# Substitutions in a minibinder against a hemerythrin domain-containing protein

The target was a hemerythrin domain-containing protein from Rhodobacterales.

Target sequence: MGIDKNRAVRGGCSEPTSLAILAQPLEFIHDDHLRERHICAMIDEIAQHHMKEGAVRAVLNFLTNELPLHLQDEEEDIFPLLMRRCEPEDEIELAISKLTVDHAHAGADIPKIVEILEKLDAEGAKPNETESSVLTHFIAHSRRHLILENAVILPLARARLTDADLNNLSIRMGQRRSVKPPQEKRHEEHD

Starting binder sequence: MTEEEKFRKEFTKELEEYKKKLNISDELYNIIKKAIFSYPEPLEELREKAEVLLEFLDELDKQ

Every structure and every change in binding described here was predicted by computation, and none was measured.

1. E44Q+E45K+L53K+Q63A scored far below the starting design and was discarded. Binder L53, in helix 3, had rested against target A151, while the other three residues had made little or no contact. The variant could not be placed reliably on the target. Burying a lysine at a nonpolar site was a plausible cause, though the other substitutions may have contributed.

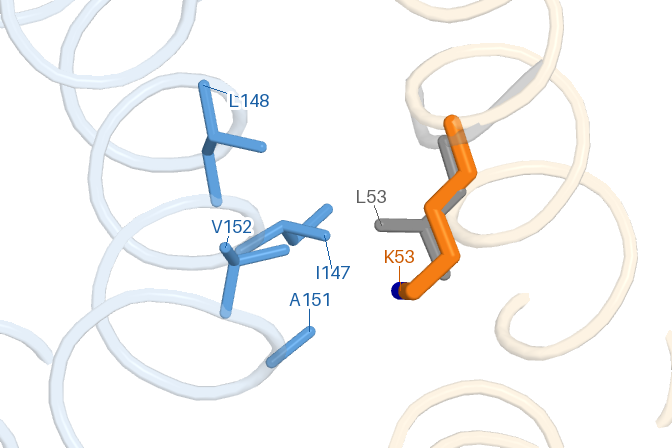
L53K laid onto the earlier design's pose, with the old side chain gray, the new one orange and target I147, L148, A151 and V152 blue. Dashes in these pictures mark polar contacts in a single prediction; the discussion ignores those that don't recur across predictions.

2. I32L+K49N+F56Y+Q63R was predicted to strengthen binding and became the best design so far. Binder Y56 kept the phenylalanine's contacts with target L94, A95, K98 and L148, reached V152 and hydrogen-bonded to the backbone of E91. Binder R63 formed a salt bridge with target E91, while N49 stayed against target I147 and L32 remained marginal. The binder also shifted on the target, and no single substitution could be credited.

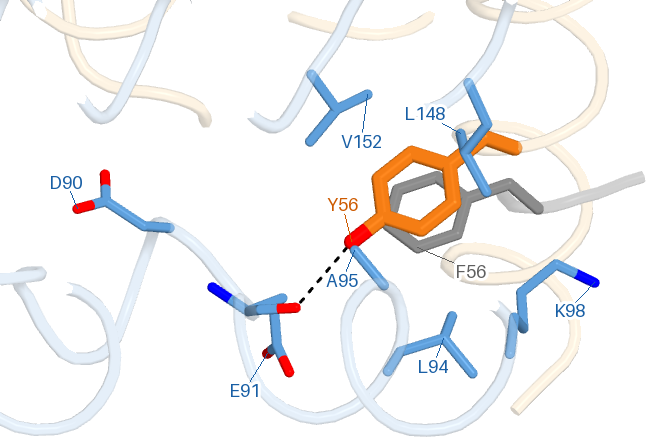
F56Y among target E91, L94, A95, K98, L148 and V152.

3. With E27Q+E48A+E55L+E59K, the modelled interface deteriorated sharply, and the variant was dropped. Each glutamate had paired with positive charge: binder E27 with target R160, E48 with target R37 and R143, E55 with target R144, and E59 with target K98. No dependable binding arrangement emerged without them, suggesting that these salt bridges mattered as a group.

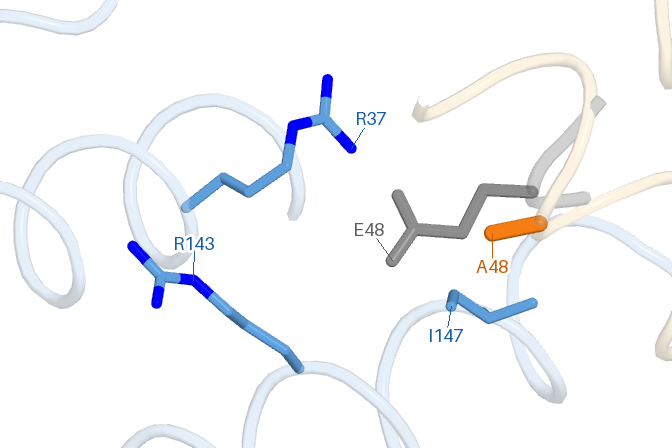
E48A beside target R37, R143 and I147.

4. E45Y+L60I+R63I scored below the best design so far and was not kept. Binder I60 touched target E91 and L94 as the leucine had. Binder Y45 lay against target R37 and I63 against target L94, but the salt bridges to target R37 and E91 were gone. Packing apparently did not make up for them, even with a new hydrogen bond from binder Y56 to the backbone of target A95.

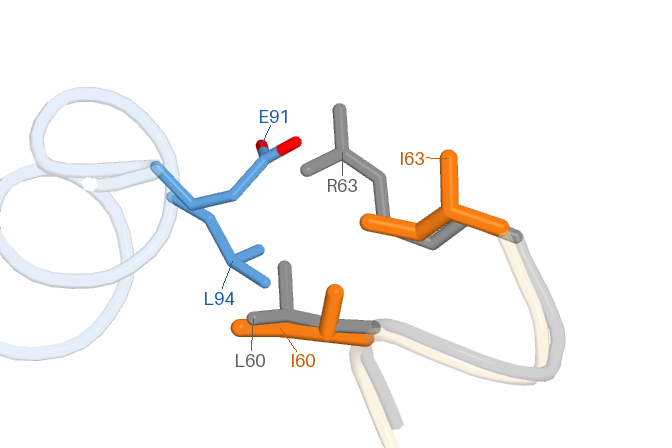
L60I+R63I next to target E91 and L94.

5. Y56F+E59M+R63A was predicted to weaken binding and was set aside. Binder F56 retained only target A95 and L148 as partners, M59 touched target K98 without pairing with its charge, and A63 left the interface. Binder E48 also lost its salt bridge to target R143. Any of these losses could have contributed.

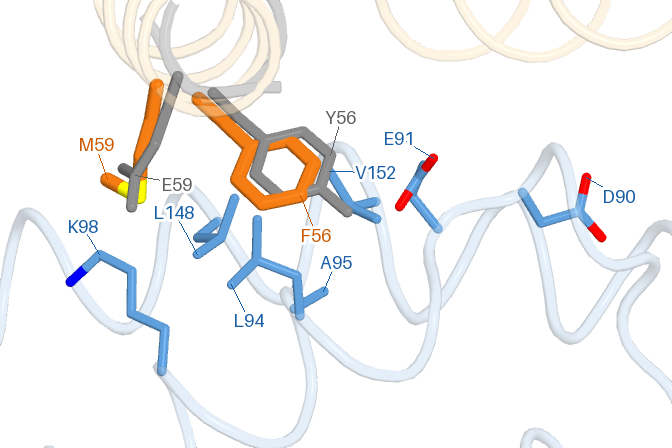
Y56F+E59M with target E91, L94, A95, K98, L148 and V152.

6. E59Q left predicted binding about unchanged, so the glutamate stayed. Its salt bridge to target K98 became a hydrogen bond, and binder Y39 lost contact with target R158. Glutamine has much the same reach as glutamate, and a neutral polar partner seemed sufficient for this lysine.

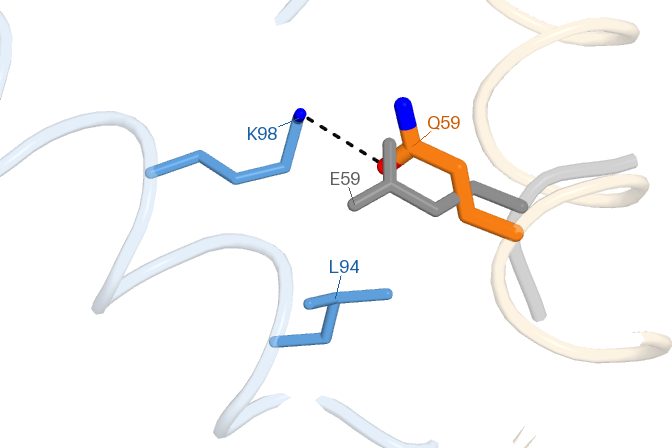
E59Q near target L94 and K98.

7. N23Q+L28N+E48D+N49S scored far below the best design so far and was rejected. Binder L28 had leaned on target E89, which N23 only grazed. Binder E48 and N49 had both touched target I147, with E48 also bridging to target R37 and R143. The variant's placement was too uncertain to interpret, so lost nonpolar surface and shorter reach remained only possible explanations.

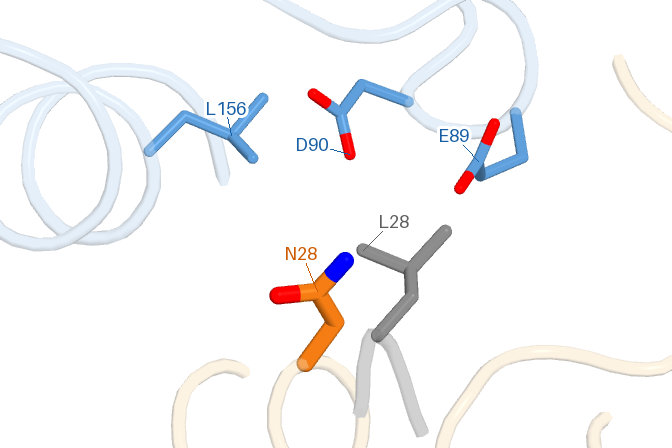
L28N beside target E89, D90 and L156.

8. Y56F alone was predicted to strengthen binding and was carried forward. The contacts did not explain this. The ring kept target L94, A95 and V152 but lost K98, L148 and the hydrogen bond to E91, and binder N49 came away from target I147. The hydroxyl thus appeared dispensable, and the decline in variant 5 more likely involved E59M, R63A or both.

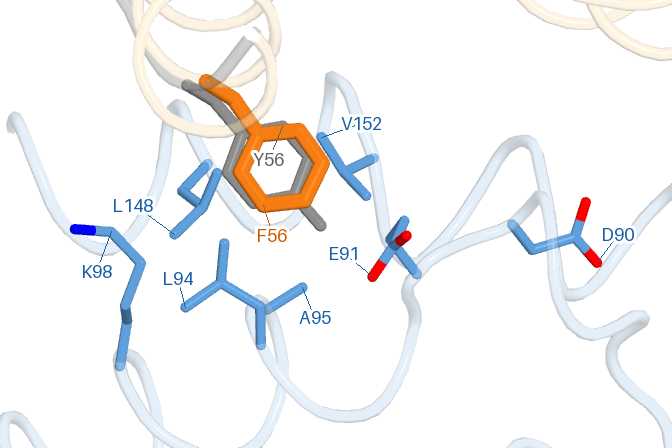
Y56F among target E91, L94, A95, K98, L148 and V152.

9. K33H+A35G+F56Y improved the modelled interface and became the best design so far. Binder Y56 regained target K98 and L148, G35 only brushed target P155 where alanine had packed, and position 33 stayed out of contact. Elsewhere, binder I31 reached target L156, Y39 met target E27, and N49 returned to target I147. The smaller glycine may have let helix 2 settle differently. Given variant 8, the tyrosine could not be assumed responsible.

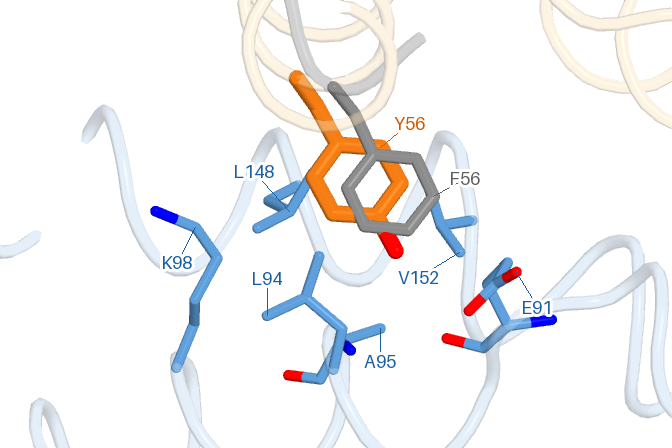
F56Y with target E91, L94, A95, K98, L148 and V152.

10. E55F was predicted to weaken binding greatly and was discarded. Binder E55 had formed a salt bridge with target R144, whereas the phenylalanine found no lasting partner. Because this substitution came alone, it pointed to that charge pair as an important one, unlike the replaceable pair in variant 6.

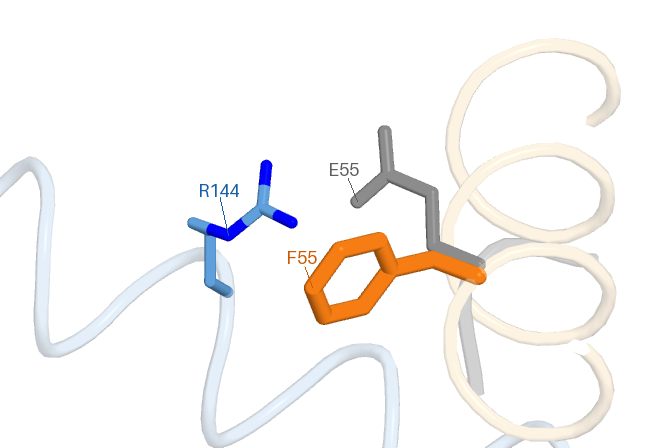
E55F beside target R144.

11. L53A scored far below the best design so far, and the leucine was retained. It had packed against target A151, which the alanine scarcely reached. Binder I36 gained contact with that residue, while binder Y39 lost contact with target E27. A target alanine protrudes very little, so the binder probably had to supply the nonpolar bulk, a reading that also fitted L53K in variant 1.

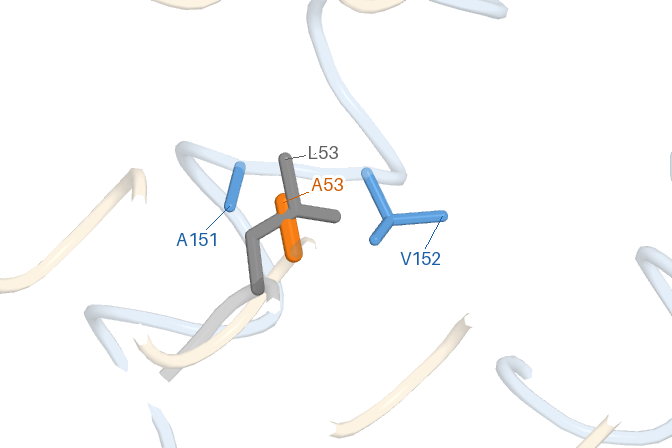
L53A next to target A151 and V152.

12. With E41V, the modelled interface deteriorated, and the substitution was not kept. Binder E41, in the loop before helix 3, had paired with target R10, but valine made no stable contact. Added packing between binder E59 and target K98 apparently did not offset the lost salt bridge.

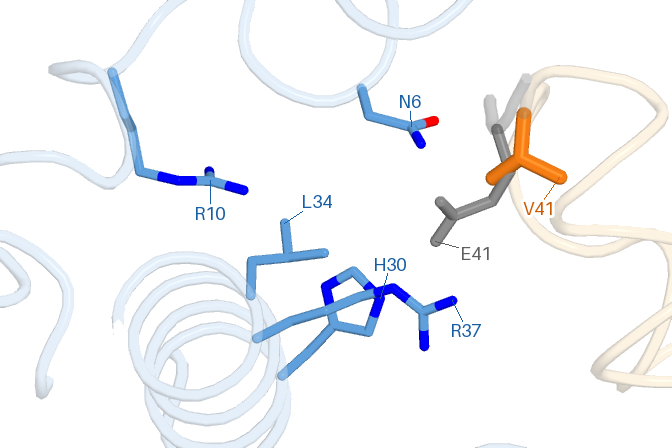
E41V near target N6, R10, H30, L34 and R37.

13. K9Q+K34G+K62N scored above the best design so far and replaced it. None of these positions, one in each binder helix, touched the target consistently before or after, although binder E45 gained a salt bridge to target R143. Removing three lysines made the binder more negative, which may have suited this arginine-rich site. Direct contacts at the substituted positions offered no explanation.

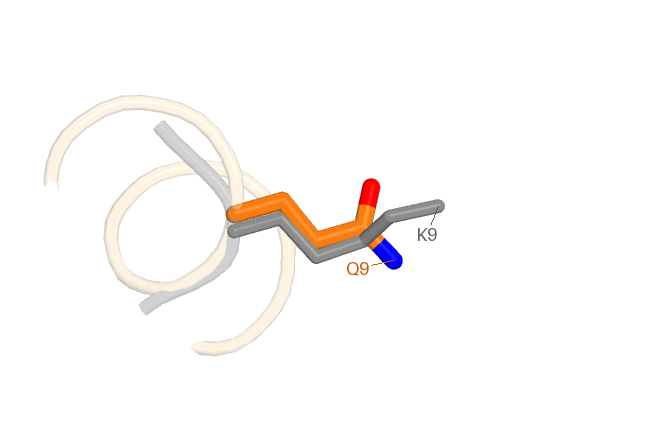
K9Q, with no target residue close enough to be drawn.

14. E27D+E41I+N49S+V52I was predicted to weaken binding severely and was dropped. Binder E27 had paired with target R160, and E41 by this stage with target R37. Binder N49 and V52 had covered target I147, with V52 also touching target L148. The variant yielded no trustworthy placement. Losing the charge at position 41 echoed variant 12, but its effect could not be separated from the three changes in length and shape.

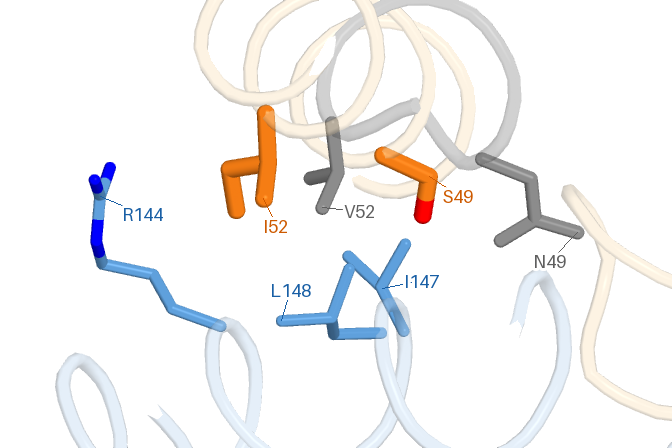
V52I+N49S beside target R144, I147 and L148.

15. L28F+E41T+E48M scored far below the best design so far and was set aside. Binder F28 lay on target D90 and L156 instead of E89, T41 lost the pairing with target R37, and M48 kept target I147 but lost the bridge to R143. Binder S25 also lost its backbone hydrogen bond to target E89, E45 its bridge to target R143, and L53 its packing on target A151. The bulkier ring and the missing charges may both have unsettled the fit.

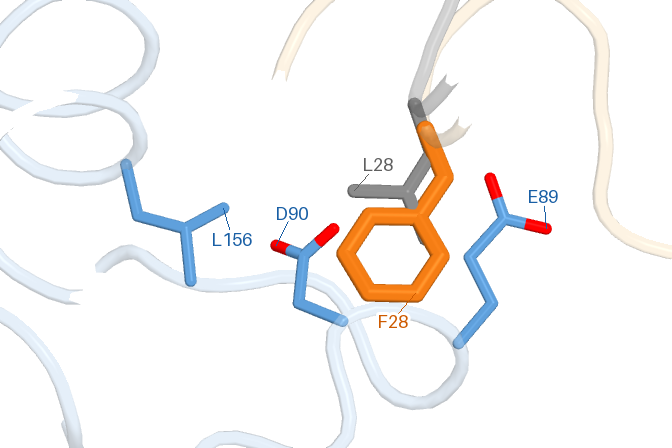
L28F near target E89, D90 and L156.

16. E4I+Q9E+Y39R+L54F scored about level with the best design so far and was not adopted. Of these positions, only 39 contacted the target. This loop tyrosine had lain against target R10, E27, H30 and R158, hydrogen-bonding to E27 and R158. Arginine formed salt bridges with target E27 and D31 and a hydrogen bond with H30, but brought its positive charge close to target R158. Nearby salt bridges also rearranged, and gains and losses may have cancelled.

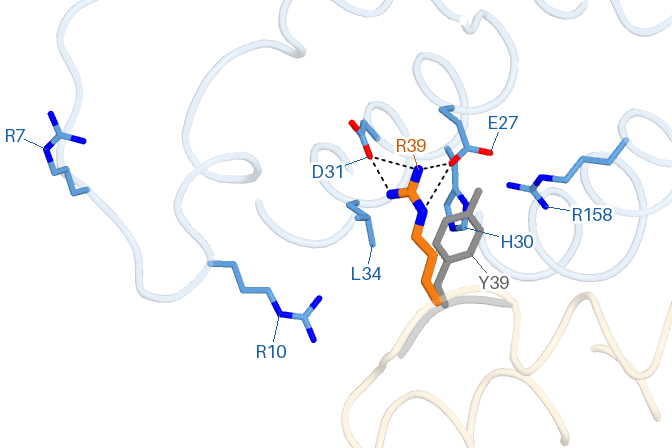
Y39R among target R10, E27, H30, D31 and R158.

17. E4L+S25R+I31L made the modelled interface much worse and was rejected. Binder R25 gave up the serine's hydrogen bonds to target E89 for salt bridges with target E87 and D90, while approaching the like charge of target R160. Binder L31 kept target A159 but lost P155 and L156, and position 4 remained out of contact. The new charge pairs seemingly could not replace the fit of the original serine and isoleucine, though neither was tested alone.

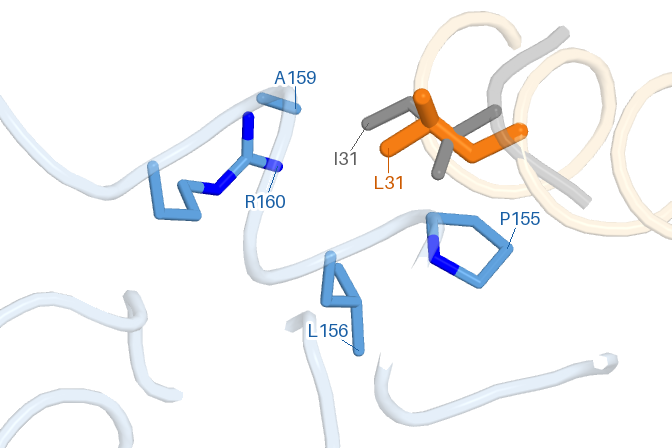
I31L beside target P155, L156, A159 and R160.

The best design overall was variant 13, which was predicted to bind far more strongly than the starting design. It carried K9Q+I32L+K33H+K34G+A35G+K49N+F56Y+K62N+Q63R.

Final binder sequence: MTEEEKFRQEFTKELEEYKKKLNISDELYNILHGGIFSYPEPLEELRENAEVLLEYLDELDNR

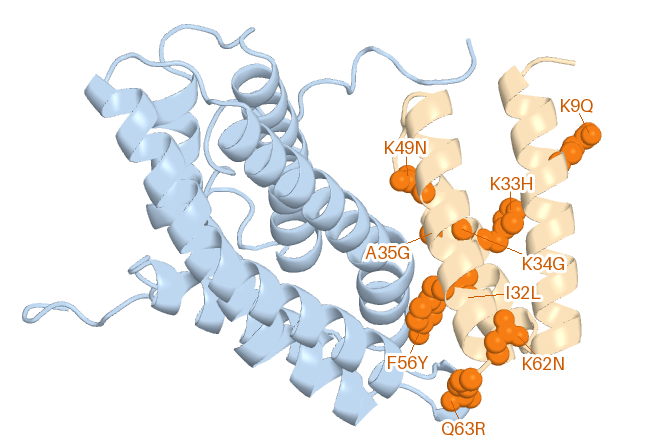
The final complex, with the target pale blue, the binder pale orange and the side chains that differ from the start as orange spheres.

The predictions favored a nonpolar centre bordered by acidic side chains. At the centre, binder position 53 needed leucine's bulk against target A151, and an aromatic ring at 56 covered target L94, A95 and V152, with phenylalanine and tyrosine each appearing in improved designs. Binder I31, V52 and L60 extended this packing, while S25 and L28 met target E89, although these five were changed only in combination with others.

Around the centre, the predictions most clearly favored glutamate at binder position 55, facing target R144, and at 41, facing target R10 or R37. Combined substitutions gave less direct support to binder E27, E45 and E48 opposite target arginines, and to binder R63 opposite target E91. Binder position 59 accepted glutamine, and 39 appeared to tolerate arginine. The changes to avoid, by these predictions, were shrinking L53, probably also charging it, and replacing the arginine-facing glutamates with nonpolar residues. Having fewer lysines away from the interface may also have helped.